A computed binder run against a nucleotidyltransferase domain-containing protein

The target is a nucleotidyltransferase domain-containing protein from the TACK group of archaea, and the stretch used here may be only one domain of it.
Target sequence: MSLEKIKEPYRSLIEKLLDLLLSKLGDKLVSVIVYGSVARGSARKDSDIDLLIIAESLPKSRMMRQKLFLSIEGNLEPLMNDLWDKGFYLDFSPIMLSPEEASKIRPIYLDMVEDSIILYDKNGFFKSRLNGVT
Starting binder, a 77-residue minibinder: QIDIKMLKKYLEKVFLEQVEKTGRKIKVDEFLKFIDSSDLNIILEAVNKSGGKSPKRIYKILKRFVKALLDEYEENQ

Modelled complex:
Amino acid sequence: MSLEKIKEPYRSLIEKLLDLLLSKLGDKLVSVIVYGSVARGSARKDSDIDLLIIAESLPKSRMMRQKLFLSIEGNLEPLMNDLWDKGFYLDFSPIMLSPEEASKIRPIYLDMVEDSIILYDKNGFFKSRLNGVT
Amino acid sequence: QIDIKMLKKYLEKVFLEQVEKTGRKIKVDEFLKFIDSSDLNIILEAVNKSGGKSPKRIYKILKRFVKALLDEYEENQ
Repeated sequence: MSLEKIKEPYRSLIEKLLDLLLSKLGDKLVSVIVYGSVARGSARKDSDIDLLIIAESLPKSRMMRQKLFLSIEGNLEPLMNDLWDKGFYLDFSPIMLSPEEASKIRPIYLDMVEDSIILYDKNGFFKSRLNGVT
Repeated sequence: QIDIKMLKKYLEKVFLEQVEKTGRKIKVDEFLKFIDSSDLNIILEAVNKSGGKSPKRIYKILKRFVKALLDEYEENQ
């Protein structure tokens, strides 16, 4: 449903990423949100895919979070390389937050109020916080 | 495989590109001071494990780490 708002080649890539996030993080995964140009439908071939990922039990180190994301996305490397060969110079741009960190009001949430696409949201965690910003 | 000296050079290059692209006003020496040895080791391990022999893949990995470092730097201001 919400994935239908996202254009190819981003939709298929994001769908596969969501499956990997669910598989690797399981019950720890709280929310997955696409925002930015991909969510607005204005992405260029060189646009990154902006993601907000909320999960429990994340490492405190932001560098360790990026390392975790790399391990999750590993199976997508051949597909992403193929897209690069076709002129889509895209990459994921993940922000990973704990539920506690995500509960604080953040300037980036203002960019998400009208244009974000919520792909996964356990118990409405992110949706309820987004409503609080308005 | 890359070492710490080469990693620092790549991080500086990617940092300068990201600052130019986003219009941020962070000096490279301030950014490099912000990166401690623990961060460098985490990044080095990730690049050597996940970057393979592909310069494009290594660049993508470094760009993600630089973006995360920039976000962390700004939060500590």
Every structure here is predicted, and each effect on binding is a computational call that rests on how a structure prediction model scored the interface; nothing has been measured.

The first design pairs two swaps, E45→D/K67→P. E45, on the binder's third helix, lies against the target's K67 and forms a salt bridge with it. The binder's own K67, on the fourth helix, forms a salt bridge with the target's D48. Binding-wise, the E45→D/K67→P variant is predicted to be badly impaired. D45 hardly reaches the target's K67, and P67 has no lasting contact. Aspartate is shorter than glutamate and proline tends to disrupt helices, so either swap could be to blame. The starting binder remains the best design so far.

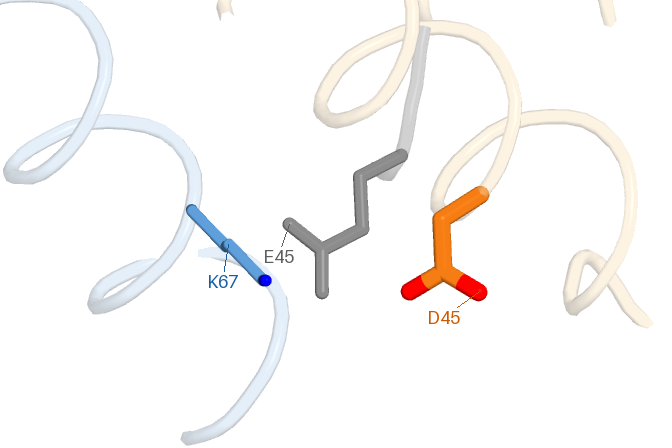
Close-up of E45→D, with the old side chain in gray, the new one in orange and the target's K67 in blue. Here and below, any dashes link polar atoms that lie close in one sampled model; the text counts only contacts that most of the models share.

Next comes F65→V alone. F65, on the fourth helix, is an aromatic side chain resting on the target's M63, Q66 and L70. The modelled complex between the target and the F65→V variant binds far less tightly than the running best. V65 keeps only M63, probably because valine is too small to cover the rest. The swap is dropped.

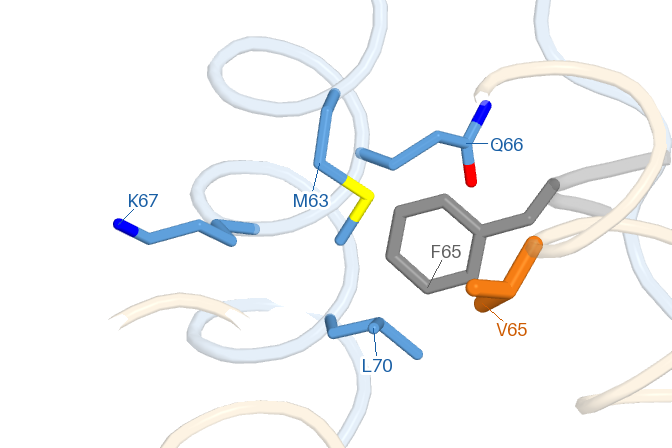
Close-up of F65→V with the target's M63, Q66, K67 and L70.

The same swap returns with a neighbor in R64→S/F65→V. R64 packs against the target's F69 and forms salt bridges with its E73 and D91, while F65 covers M63, Q66 and L70 as before. Computed effect: R64→S/F65→V in the binder — greatly weakens binding to the target. S64 manages one hydrogen bond to Q66, and V65 again touches only M63. Since F65→V is about as costly alone, this pair doesn't show what R64→S adds. The best design so far stands.

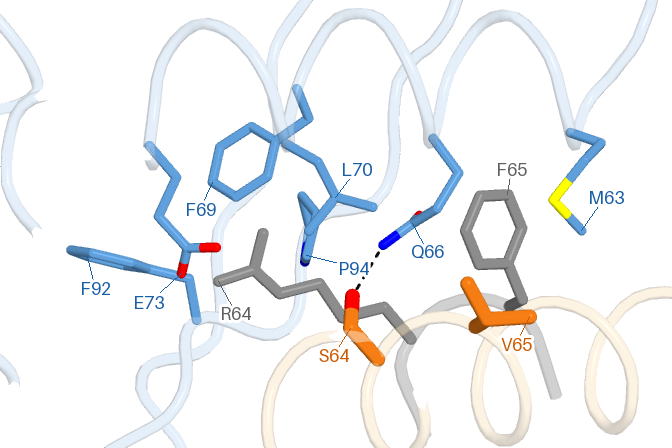
Close-up of R64→S and F65→V with the target's M63, Q66, F69, L70, E73, F92 and P94.

R57→H/I61→W also works on the fourth helix. R57 forms salt bridges with the target's E73 and E77 and packs on E77; I61 sits on L70. For binding to the target, R57→H/I61→W is predicted to be strongly detrimental. H57 moves onto W84, and W61 only grazes E73 and E77, leaving L70. Tryptophan may simply be too bulky for the isoleucine's place, but the two swaps can't be separated. Neither is kept.

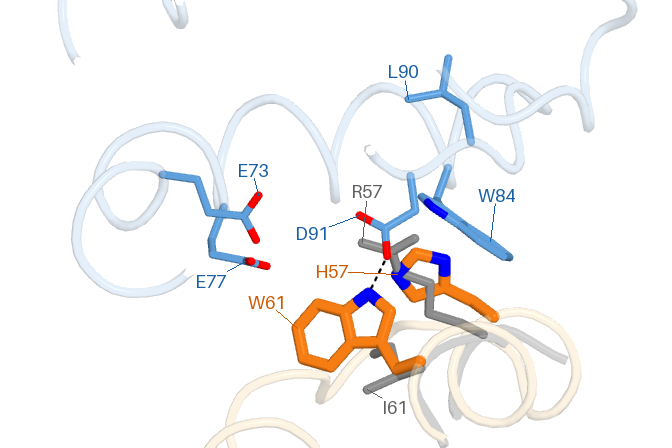
Close-up of R57→H and I61→W, the old binder laid onto the new pose, with the target's E73, E77, W84, L90 and D91.

I43→T/R64→Q touches both helices. I43, on the third, packs on the target's M63; R64 has its F69 contact and its salt bridges to E73 and D91. Were the binder to take on I43→T/R64→Q, the expected result would be a loss of binding. T43 scarcely meets M63. Q64 packs on Q66 and hydrogen-bonds to the backbone of F92, but glutamine is uncharged and both salt bridges go. Either change may contribute, and the best design so far is unchanged.

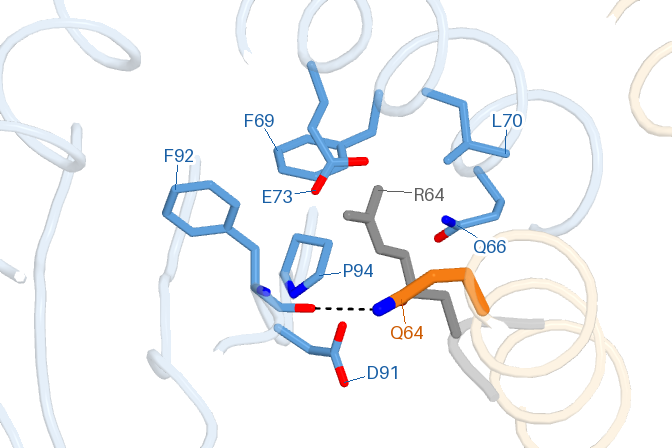
Close-up of R64→Q with the target's Q66, F69, L70, E73, D91, F92 and P94.

K63→R is a gentler swap. K63, on the fourth helix, forms a salt bridge with the target's D48. With K63→R applied, binding to the target is presumably maintained. R63 makes the same salt bridge, as one might expect when one positive side chain replaces another. With no predicted gain, it isn't carried forward.

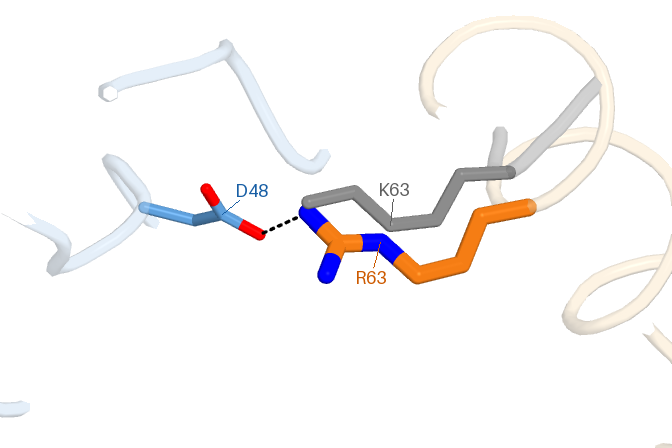
Close-up of K63→R with the target's D48.

D39→W/L69→V changes two residues that both pack on the target's M63, D39 from the third helix and L69 from the fourth. Binding-wise, the D39→W/L69→V variant is predicted to be impaired. W39 spreads over S61, M63 and M64, and V69 keeps M63, yet the binder's I42 loses M63 and M64, and R57 loses its salt bridge with E73. The large tryptophan may be crowding out I42. The design is set aside.

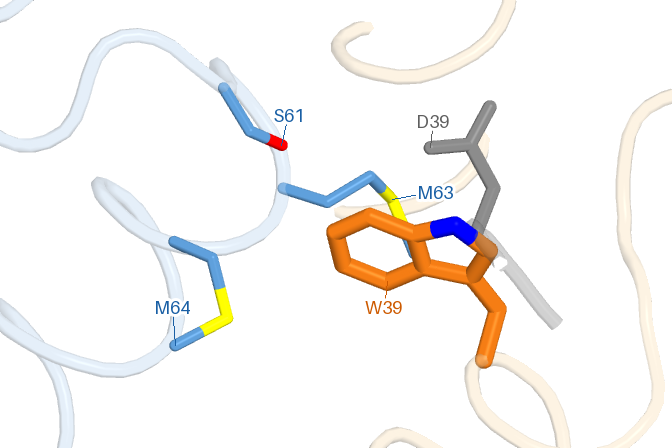
Close-up of D39→W with the target's S61, M63 and M64.

R57→V/K60→R returns to the fourth helix. R57 has its salt bridges to the target's E73 and E77, and K60 packs on W84 and D91. The modelled complex between the target and the R57→V/K60→R variant binds more tightly than the running best. V57 still packs on E77, and the binder's K53 now forms a salt bridge with that residue. R60 holds W84 and D91 and adds M80 and a hydrogen bond to N81, probably thanks to arginine's longer reach. The pair becomes the best design so far, though the credit can't be divided.

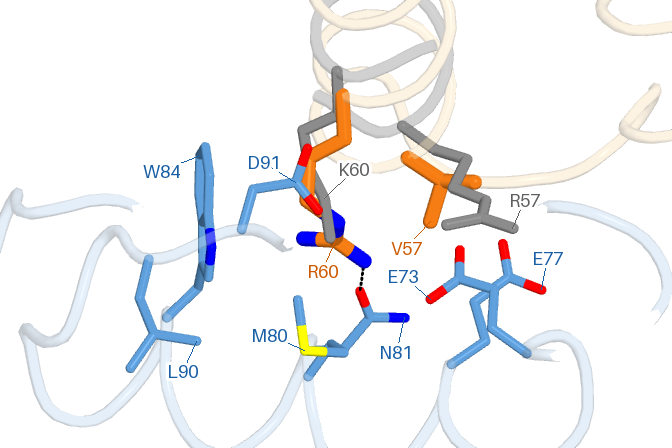
Close-up of K60→R and R57→V with the target's E73, E77, M80, N81, W84, L90 and D91.

Y59→M/R64→I is built on that design. Y59 packs on the target's W84; R64 packs on F69, forms salt bridges with E73 and D91, and hydrogen-bonds to the backbone of F92. Computed effect: Y59→M/R64→I in the binder — leaves binding to the target about as it is. M59 has no steady contact. I64 gives up the charge pairs but packs on Q66, F69, L70 and P94, and this greasy contact may make up for them. The best design so far stays.

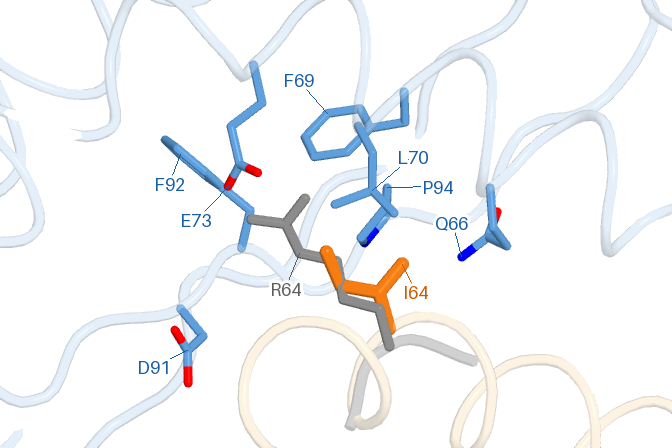
Close-up of R64→I with the target's Q66, F69, L70, E73, D91, F92 and P94.

K56→Y/R64→Y puts two tyrosines on the fourth helix. K56 packs on the target's N81 and W84 and forms a salt bridge with D85; R64 is as just described. For binding to the target, K56→Y/R64→Y is predicted to be strongly detrimental. Y56 stays on W84 and hydrogen-bonds to W84 and D85. Y64 packs on F69, L70, F92 and P94 but loses both salt bridges. I64 lost them too without a predicted cost, so the contacts don't explain the size of this drop. The design is not kept.

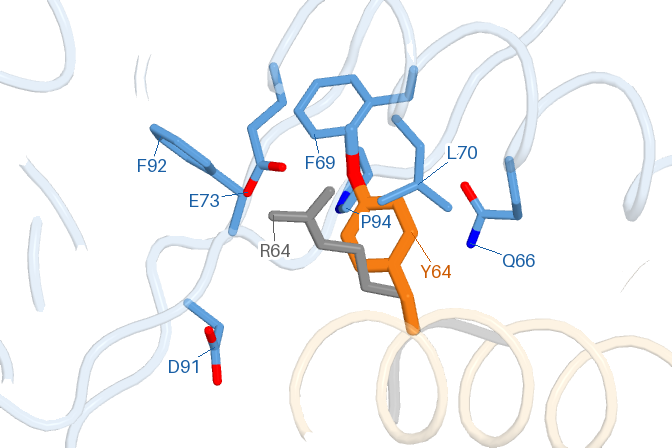
Close-up of R64→Y with the target's Q66, F69, L70, E73, D91, F92 and P94.

D39→I/A68→W alters D39, on the target's M63, and A68, a small fourth-helix residue resting on Q66. Were the binder to take on D39→I/A68→W, the expected result would be a large loss of binding. I39 hardly touches M63, while W68 packs on R62 and M63 but leaves Q66. A tryptophan is much larger than an alanine and may not fit this close to the target, though D39→I could share the blame. The best design so far holds.

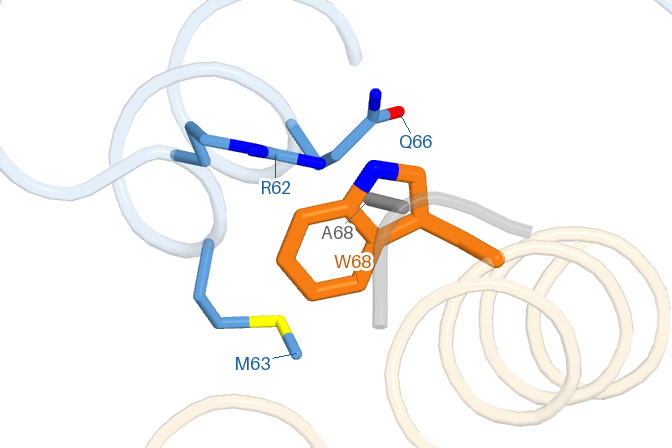
Close-up of A68→W with the target's R62, M63 and Q66.

A46→S/R64→K follows. A46, on the third helix, only brushes the target's L70, whereas R64 has its F69 packing, its E73 and D91 salt bridges and its hydrogen bond to the F92 backbone. With A46→S/R64→K applied, binding to the target is presumably enhanced. S46 makes only slight contact with K67. K64 keeps everything R64 had and also packs on L70, F92 and P94. Lysine retains the positive charge, and the added packing probably helps; S46 seems a minor player, though it wasn't tested alone. Both swaps are carried forward.

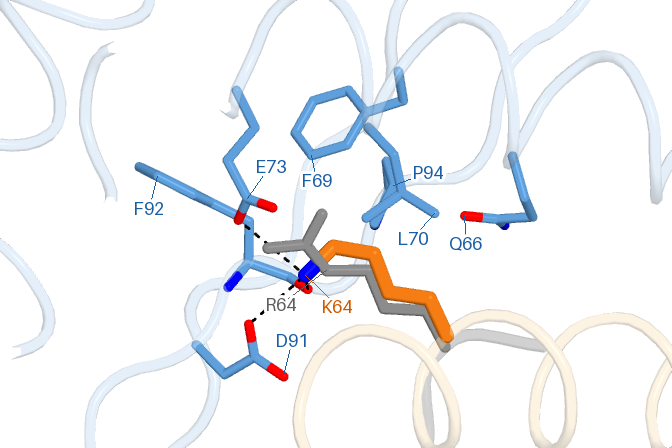
Close-up of R64→K with the target's Q66, F69, L70, E73, D91, F92 and P94.

K56→R tests the residue that packs on the target's W84 and pairs with D85. Binding-wise, the K56→R variant is predicted to be essentially unchanged. R56 keeps both contacts, packs on N81 and hydrogen-bonds to its backbone. The charge is the same, and the extra contacts bring no predicted gain, so K56 stays.

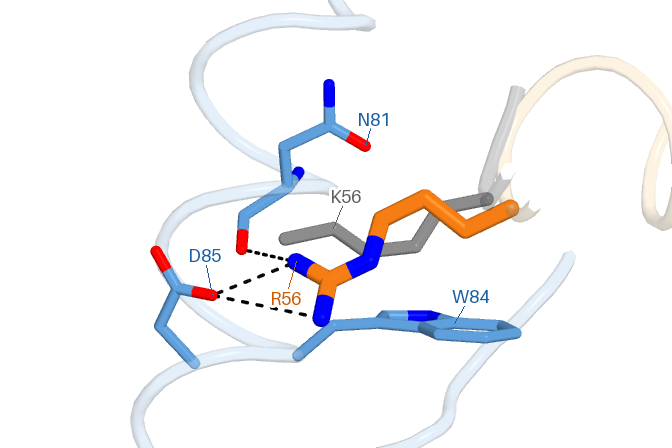
Close-up of K56→R with the target's N81, W84 and D85.

E45→Q/K56→Y takes the charge off two positions. E45 forms a salt bridge with the target's K67, and K56 has W84 and D85. The modelled complex between the target and the E45→Q/K56→Y variant binds about as tightly as the running best. Q45 hydrogen-bonds to K67; Y56 packs on N81 and W84 and hydrogen-bonds to D85. Polar contacts seem to stand in for the lost charge pairs. The best design so far is kept.

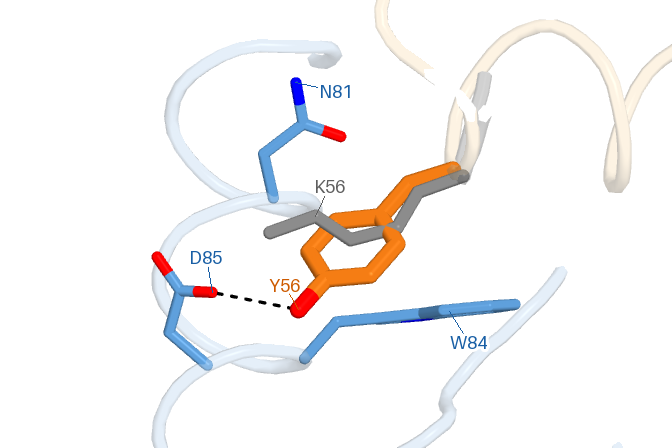
Close-up of K56→Y with the target's N81, W84 and D85.

R60→Y is a single swap at a residue that packs on the target's M80, W84 and D91 and hydrogen-bonds to N81. Computed effect: R60→Y in the binder — weakens binding to the target. Y60 keeps W84 and D91 but loses M80 and N81, and the binder's Y59 and K63 lose their contacts with W84 and D91. Tyrosine's ring probably can't replace arginine's long, charged side chain here. R60 remains.

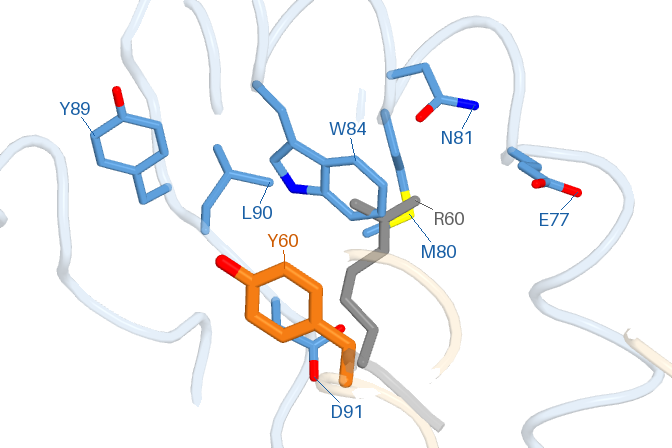
Close-up of R60→Y with the target's E77, M80, N81, W84, Y89, L90 and D91.

K63→Y/A68→E comes next. K63 forms salt bridges with the target's D48 and D91, and A68 rests on Q66. For binding to the target, K63→Y/A68→E is predicted to be roughly neutral. Y63 only skims D48, while E68 forms a salt bridge with R62, hydrogen-bonds to Q66 and packs on both and on M63. The new charge pair may offset those lost at position 63. The swaps are not adopted.

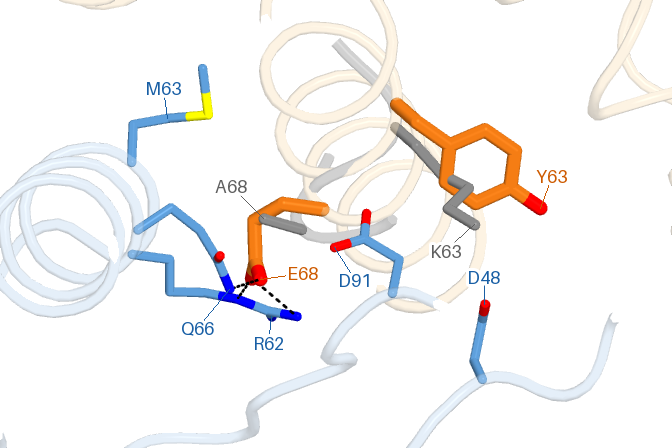
Close-up of A68→E and K63→Y with the target's D48, R62, M63, Q66 and D91.

The last design is S50→F. S50, on the third helix, has no steady contact with the target. Were the binder to take on S50→F, the expected result would be an improvement in binding. F50 packs on the target's L70 and S71, and a large aromatic next to a leucine probably buries greasy surface that serine left open. As a single swap, it earns the credit itself.

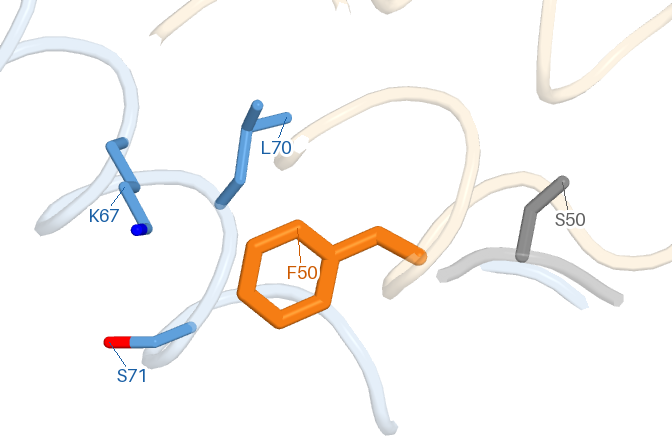
Close-up of S50→F with the target's K67, L70 and S71.

This last design is the overall best, predicted to bind far better than the starting binder. It carries A46→S, S50→F, R57→V, K60→R and R64→K.
Final binder: QIDIKMLKKYLEKVFLEQVEKTGRKIKVDEFLKFIDSSDLNIILESVNKFGGKSPKVIYRILKKFVKALLDEYEENQ

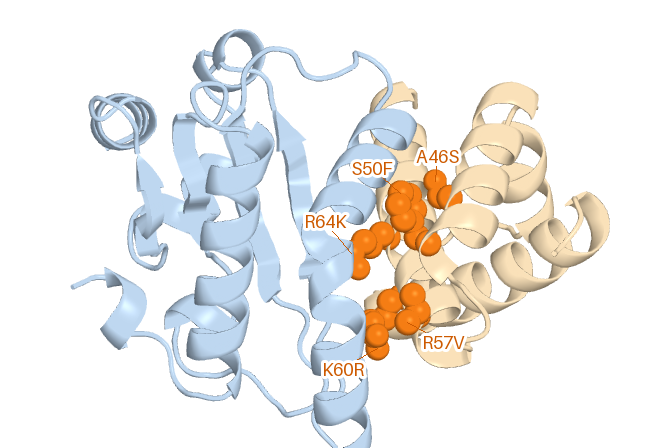
The whole final complex, with the target in pale blue, the binder in pale orange and the side chains that differ from the start as orange spheres.

What does this target want from a binder? The predictions favor a greasy core around the target's M63 and L70. F65 should stay a full-sized aromatic, and a phenylalanine at 50 extends that patch. I43 and I61 are best left alone, though each was changed only alongside another residue. Around the core, the target's acidic D48, E73, E77, D85 and D91 suit positive side chains. Position 60 favors arginine over tyrosine, and probably over lysine. Position 64 looks best as lysine, which combines charge with packing; isoleucine seems tolerable there, while glutamine, serine and tyrosine all appear in weaker designs. Position 57 can apparently do without its charge when 60 is arginine. Position 56 is forgiving, accepting lysine, arginine and probably tyrosine, and 63 takes lysine or arginine equally. At 45, a side chain of glutamate's length that can bond to the target's K67 seems enough, charged or not. The predictions advise against shrinking F65, and they give reason to be wary of tryptophan at 39, 61 or 68 and of proline at 67, though those four were never tested alone.